The target is the antitoxin MbcA from Mycobacterium tuberculosis: MGVNVLASTVSGAIERLGLTYEEVGDIVDASPRSVARWTAGQVVPQRLNKQRLIELAYVADALAEVLPRDQANVWMFSPNRLLEHRKPADLVRDGEYQRVLALIDAMAEGVFV

The starting design is an 88-residue minibinder: MSLDELFEAVLRAIEKAIALTEAVKKAGFTELYREIRRVTRQMYKVAKMILRAIEEGNEEGVGEIRRMIEELDEERRRILREYRRQLQ

Co-folded model of the target and the binder:
């Protein structure tokens, strides 16, 4: 029941950022097999994984508004000088998703004048 | 409603908000786009509040969380109605 909605959320993040199951797993600290089972609706993620998955989905949704999919993927996995040369994906993994969102929001503000 | 049910409800609301965001962006309705984007961000924040409450075993805020979801979803519906009006 809850598996279908969260599975849809995870699948949406993957599609918006062009992520592999391995990349999702690296961000949320889970195996690629676990990620595959979540997206197929076969297994409910543990509570710790749910937190990171929601944070990743949020970042993915926000980033998709300002970058095309291929550029969004590169951005997530490239060290960023405004993030102390850390990858946005690593910040999300470490629970610092709000810093990533703030940078994305700044980018989005430049789109609408 | 349980916290688990509220979590599912807010995720469904987010899916609808994302769909409306895409429609509003495609139509070029800049102010509605900003409004629905704000609503969507607030929905994600509520989703995280629910997960924290589940982790802590704290159901004292269930009523407030439910009201927050209802208010955000009503705001999404208001934005949807305005979107439809601007298309006419």
């Amino acid at each position: 029941m809850g598996v279908n909605v969260l599975a849809s959320t995870v699948s949406g993040a993957i599609e918006r950022l062009g992520l592999t199951y391995e990349e999702v797993g690296d961000i949320v600290d889970a195996s690629p097999r676990s990620v595959a089972r979540w997206t197929a609706g076969q297994v409910v993620p543990q509570r710790l994984n749910k937190q990171r998955l929601i944070e990743l989905a949020y970042v993915a949704d926000a980033l998709a508004e300002v970058l095309p999919r291929d550029q969004a993927n590169v951005w997530m996995f490239s060290p960023n000088r405004l993030l102390e040369h850390r990858k946005p994906a690593d910040l999300v993994r470490d629970g610092e998703y709000q810093r990533v969102l703030a940078l994305i929001d700044a980018m989005a503000e430049g789109v609408f004048v | 409603m349980s916290l688990d049910e509220l979590f599912e409800a807010v995720l469904r609301a987010i899916e609808k908000a994302i769909a409306l965001t895409e429609a509003v962006k495609k139509a070029g309705f800049t102010e509605l786009y900003r409004e629905i984007r704000r609503v969507t961000r607030q929905m994600y924040k509520v989703a995280k509040m629910i997960l924290r409450a589940i982790e802590e075993g704290n159901e004292e805020g269930v009523g407030e969380i439910r009201r927050m979801i209802e208010e955000l979803d009503e705001e999404r519906r208001r934005i949807l109605r305005e979107y439809r009006r601007q298309l006419q």

The site lies on helices of MbcA. It offers nonpolar and aromatic side chains (V5, L6, I54, A57, Y58, Y97) among polar and charged ones (S8, T9, R16, R47, K50, Q51, E55, D61, E65), and the binder faces it with helices 1 and 2. Every structure and binding outcome here comes from computational prediction, with nothing measured. Each mutant is compared with the reference, the best design so far, which at first is the starting design.

What does E8->K do on binder helix 1, where the glutamate only grazes the target's M1, G2 and V5? Predicted affinity is about the same, and the reference keeps E8. The lysine merely brushes V5, so the position is probably too peripheral for its charge to matter much.

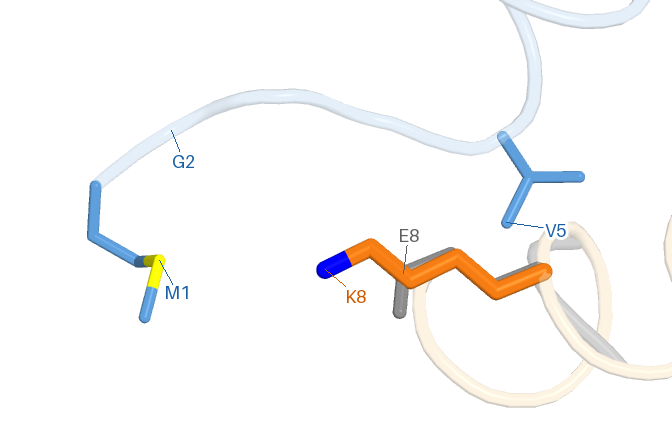
Binder substitution E8->K, with the old side chain in gray, the new one in orange, and target M1, G2 and V5 in blue. Dashes in these pictures mark polar contacts in a single prediction; the text goes by what most predictions agree on, which may be fewer bonds.

On binder helix 2, R37 lies against the target's E65 and forms a salt bridge with it. What follows from R37->N? Predicted binding is far weaker, so R37 stays. The asparagine makes no lasting contact with MbcA. It is probably too short to span the gap, and it has no positive charge to offer this acidic patch.

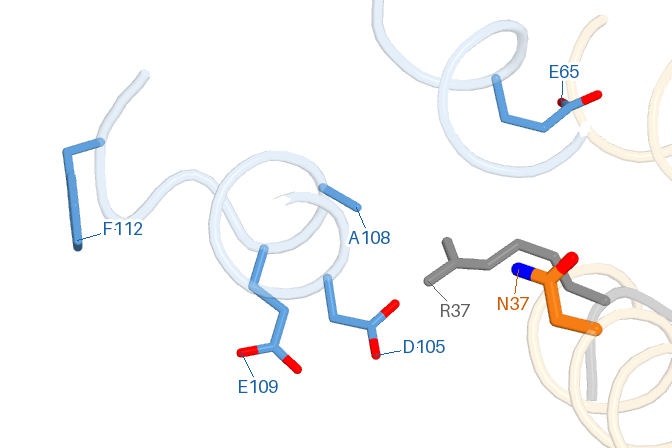
Binder substitution R37->N, with target E65, D105, A108, E109 and F112.

How does I18->Y fare on binder helix 1, where the isoleucine rests against the target's D61? The substitution is predicted to be harmless but no improvement, and it is not kept. The tyrosine touches target R16 and D61 and hydrogen-bonds to both. Such bonds may simply replace those these groups would make with water, leaving little net gain.

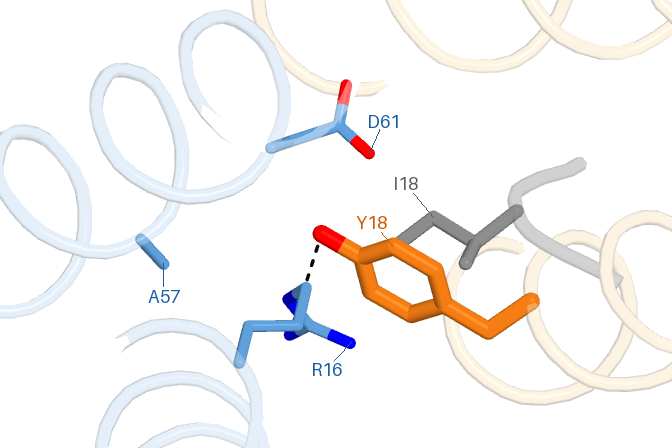
Binder substitution I18->Y, with target R16, A57 and D61.

The binder's L51, on helix 2, sits against target K50 and I54. What happens with L51->Q? Predicted affinity decreases sharply, and the reference keeps its leucine. The mutant cannot be placed reliably on the target, so its contacts are unknown. A plausible reason is that a polar amide is a poor partner for I54 and the hydrocarbon stem of K50.

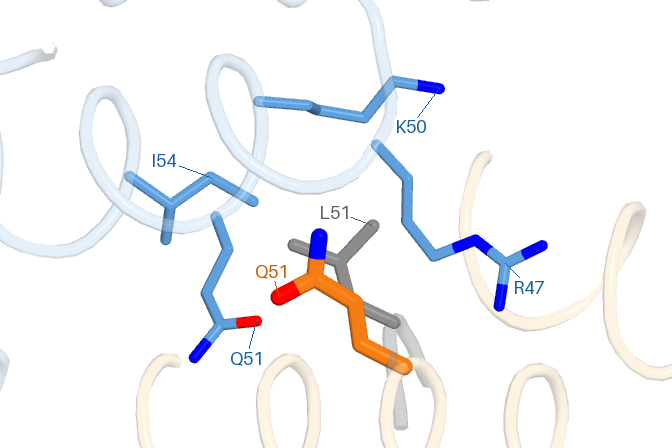
Binder substitution L51->Q, with target R47, K50, Q51 and I54.

What about E15->T on binder helix 1, where the glutamate just skims the target's V5, S8 and T9? Predicted affinity is lower, and the mutant is set aside. The threonine makes only faint contact with V5 and T9, while binder I18 loses touch with target D61. These small changes do not clearly explain the result.

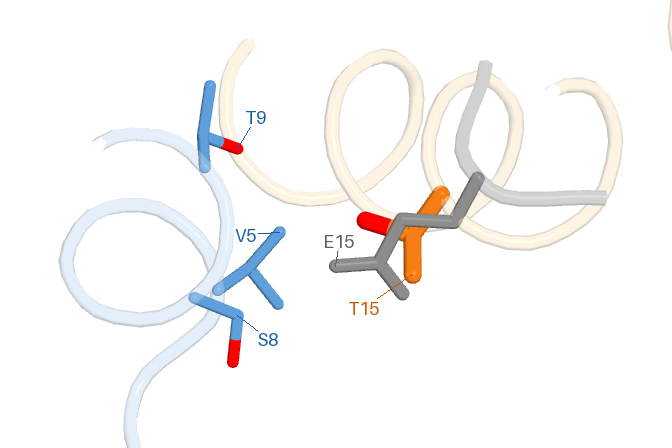
Binder substitution E15->T, with target V5, S8 and T9.

On binder helix 2, R41 leans on the target's Y58. What does an aromatic ring do here, in R41->F? Predicted binding is essentially unchanged, so R41 remains. The phenylalanine also lies against Y58, which suggests that either side chain can supply this contact.

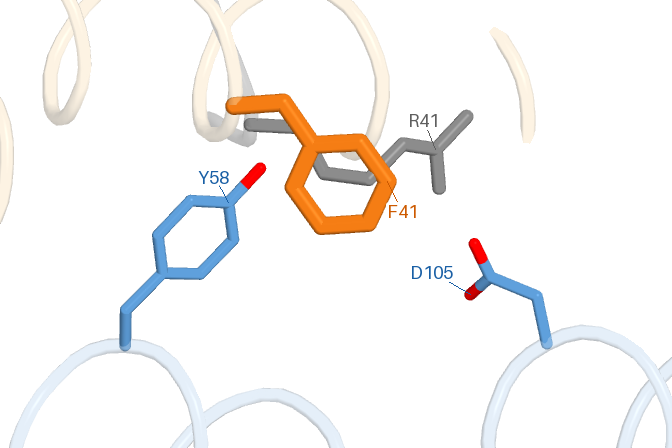
Binder substitution R41->F, with target Y58 and D105.

The binder's K48, also on helix 2, hydrogen-bonds to target Q51, forms a salt bridge with target E55, and lies against I54, E55 and Y97. What is the effect of K48->L? Predicted affinity is far higher, and this mutant becomes the reference.

The leucine gives up the polar bonds but still touches target I54, E55 and Y97. Binder L11 now reaches I54, although binder L51 loses that contact. The likely explanation is that this spot is largely nonpolar: stripping water from a lysine's charge can cost more than a salt bridge repays, whereas leucine covers the same surface without that cost.

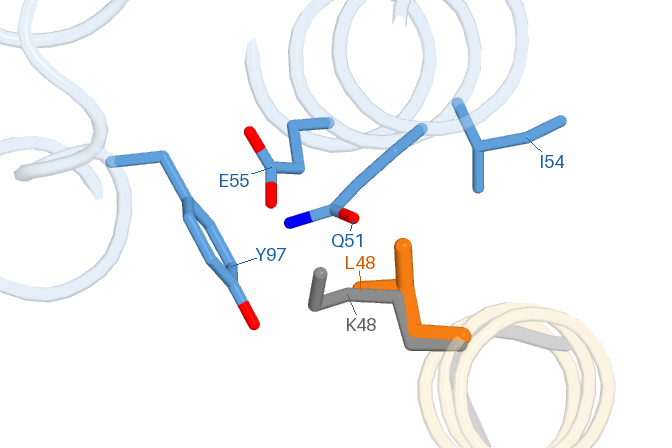
Binder substitution K48->L, with target Q51, I54, E55 and Y97.

The binder's own E55, further along helix 2, meets the target's R47 in a salt bridge. What if E55->Q removes the charge? Predicted affinity holds about level, and the reference stands. The glutamine only brushes target R47 and Q51. The lost bridge may be worth little, or a new one between binder R41 and target D105 may compensate.

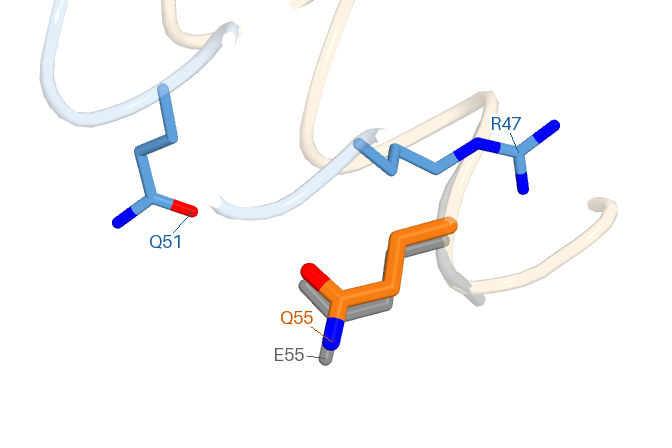
Binder substitution E55->Q, with target R47 and Q51.

And what if E55->D shortens that binder side chain, the partner of target R47, while keeping its charge? This is predicted to be harmless, with no gain, so E55 stays. The aspartate preserves the contact and the salt bridge. Since glutamate, glutamine and aspartate perform alike, this pairing probably contributes little.

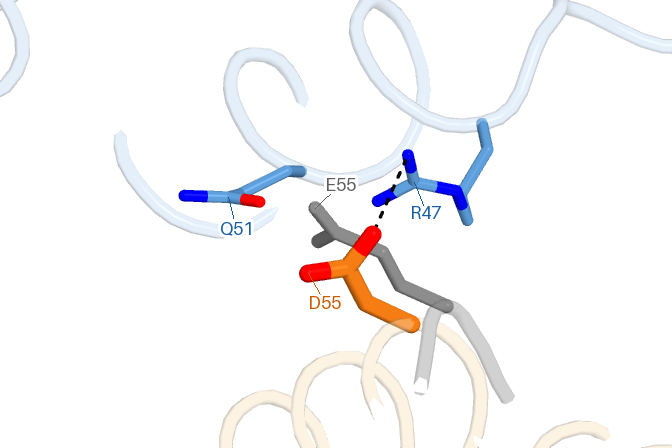
Binder substitution E55->D, with target R47 and Q51.

Back on helix 1, binder E15 still makes only glancing contact with target V5, S8 and T9. How does E15->L turn out? Predicted binding is stronger, and L15 joins L48 in the reference. The leucine settles against V5 and S8. Losing the charge seems insufficient by itself, given the threonine result; the benefit more likely comes from a nonpolar side chain long enough to reach the target.

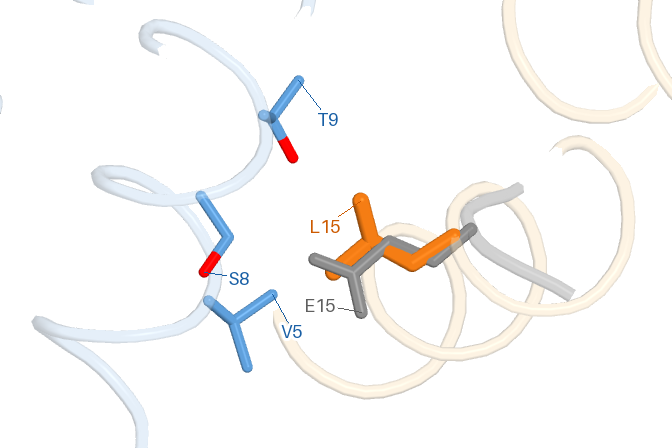
Binder substitution E15->L, with target V5, S8 and T9.

On binder helix 2, Y44 lies across target A57, Y58 and D61 and hydrogen-bonds to D61. What does Y44->R bring? It is predicted to destabilize the complex greatly, and it is not carried forward.

The arginine forms a salt bridge with D61, hydrogen-bonds to the backbone of target T9, and still touches A57 and Y58. However, binder R37 loses the salt bridge it makes with D61 in the reference, and binder L11 parts from target I54. The arginine may be competing with R37, and it probably covers the nonpolar surface less well than an aromatic ring.

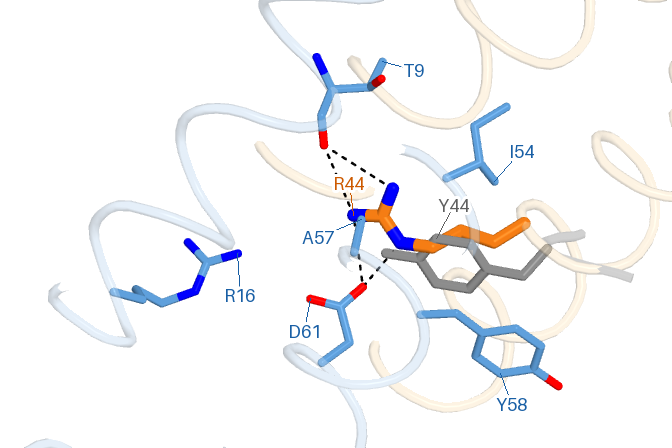
Binder substitution Y44->R, with target T9, R16, I54, A57, Y58 and D61.

What comes of F7->D on binder helix 1, where the phenylalanine rests on the target's I54? Predicted affinity decreases, so F7 is retained. The aspartate forms a salt bridge with target K50 but leaves I54, and binder L11 loses contact with target L6 and I54. The new charge pair apparently cannot make up for the lost nonpolar contact.

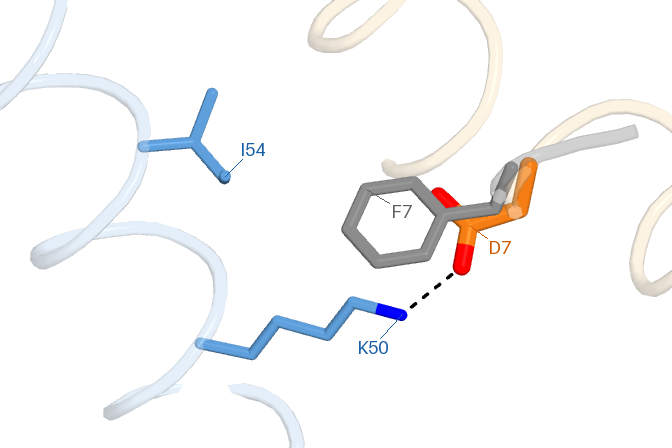
Binder substitution F7->D, with target K50 and I54.

One helical turn along, binder L11 nestles among target V5, L6 and I54. How does its isomer compare, in L11->I? The substitution is predicted to be harmful, and L11 stays. The isoleucine keeps V5 and I54 but misses L6, and binder R37 and R41 lose salt bridges to target E65. Both side chains are nonpolar, so shape is the likely cause: isoleucine branches closer to the backbone and fills the space differently.

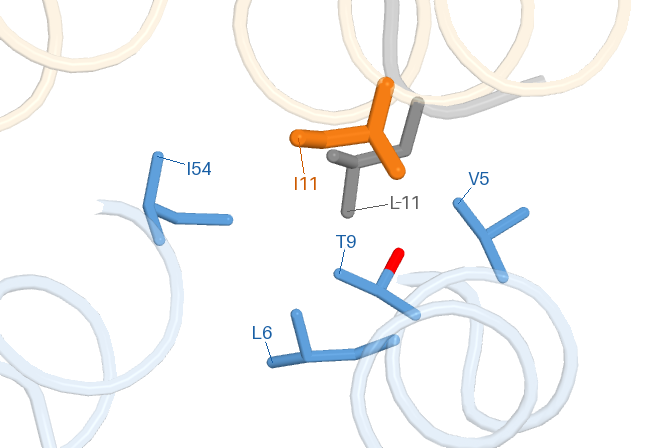
Binder substitution L11->I, with target V5, L6, T9 and I54.

What happens when Y44->W enlarges the binder ring that covers target A57, Y58 and D61 and hydrogen-bonds to D61? Predicted affinity increases, and the mutant becomes the reference. The tryptophan keeps those contacts, including a hydrogen bond to D61, and also reaches target T9 and I54.

Elsewhere, binder K25 gains a salt bridge to target E65 as binder R37 loses its own, and binder L15 slips away from target S8. The gain probably comes from a broader aromatic surface that can still donate a hydrogen bond.

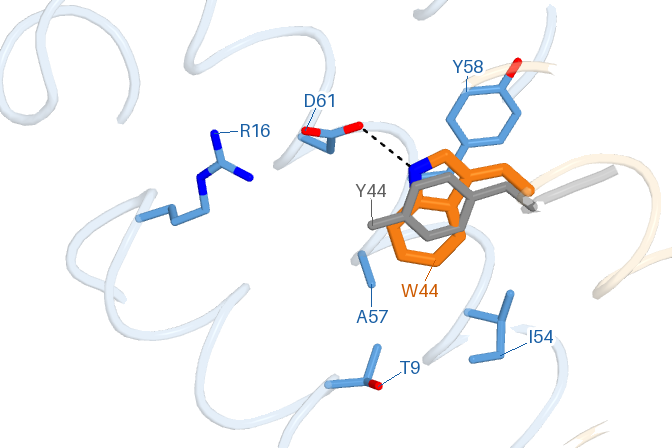
Binder substitution Y44->W, with target T9, R16, I54, A57, Y58 and D61.

The best design overall carries E15->L, Y44->W and K48->L, and its predicted affinity is far higher than that of the starting design. Its sequence is: MSLDELFEAVLRAILKAIALTEAVKKAGFTELYREIRRVTRQMWKVALMILRAIEEGNEEGVGEIRRMIEELDEERRRILREYRRQLQ

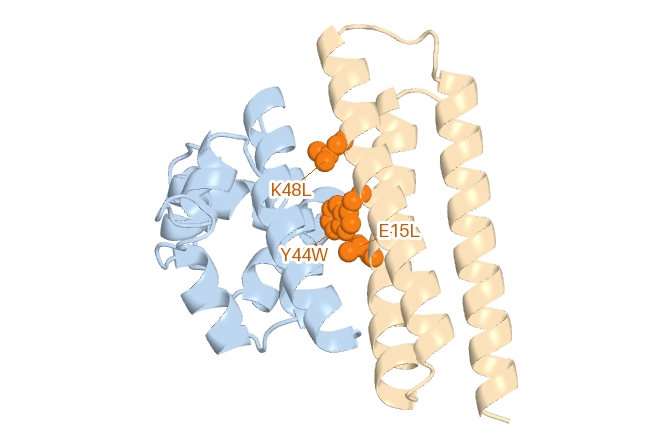
The whole final complex, with MbcA in pale blue, the binder in pale orange, and the side chains from E15->L, Y44->W and K48->L as orange spheres.

Against MbcA, the predictions favor a binder that surrounds the target's I54 with nonpolar side chains: phenylalanine at binder position 7, leucines at 11, 48 and 51, and a large aromatic at 44, where tryptophan also hydrogen-bonds to target D61. They prefer leucine at 15, near target V5, although its contact is not firm in the final complex. At 37 they favor a long, positive side chain facing target D61 and E65. Binder positions 8, 18, 41 and 55 tolerate the substitutions tried.

The predictions argue against charged or polar side chains in place of the nonpolar and aromatic ones at 7, 44, 48 and 51, even where a salt bridge can form. They also disfavor a short, neutral residue at 37, and side chains that branch near the backbone at 11 and 15.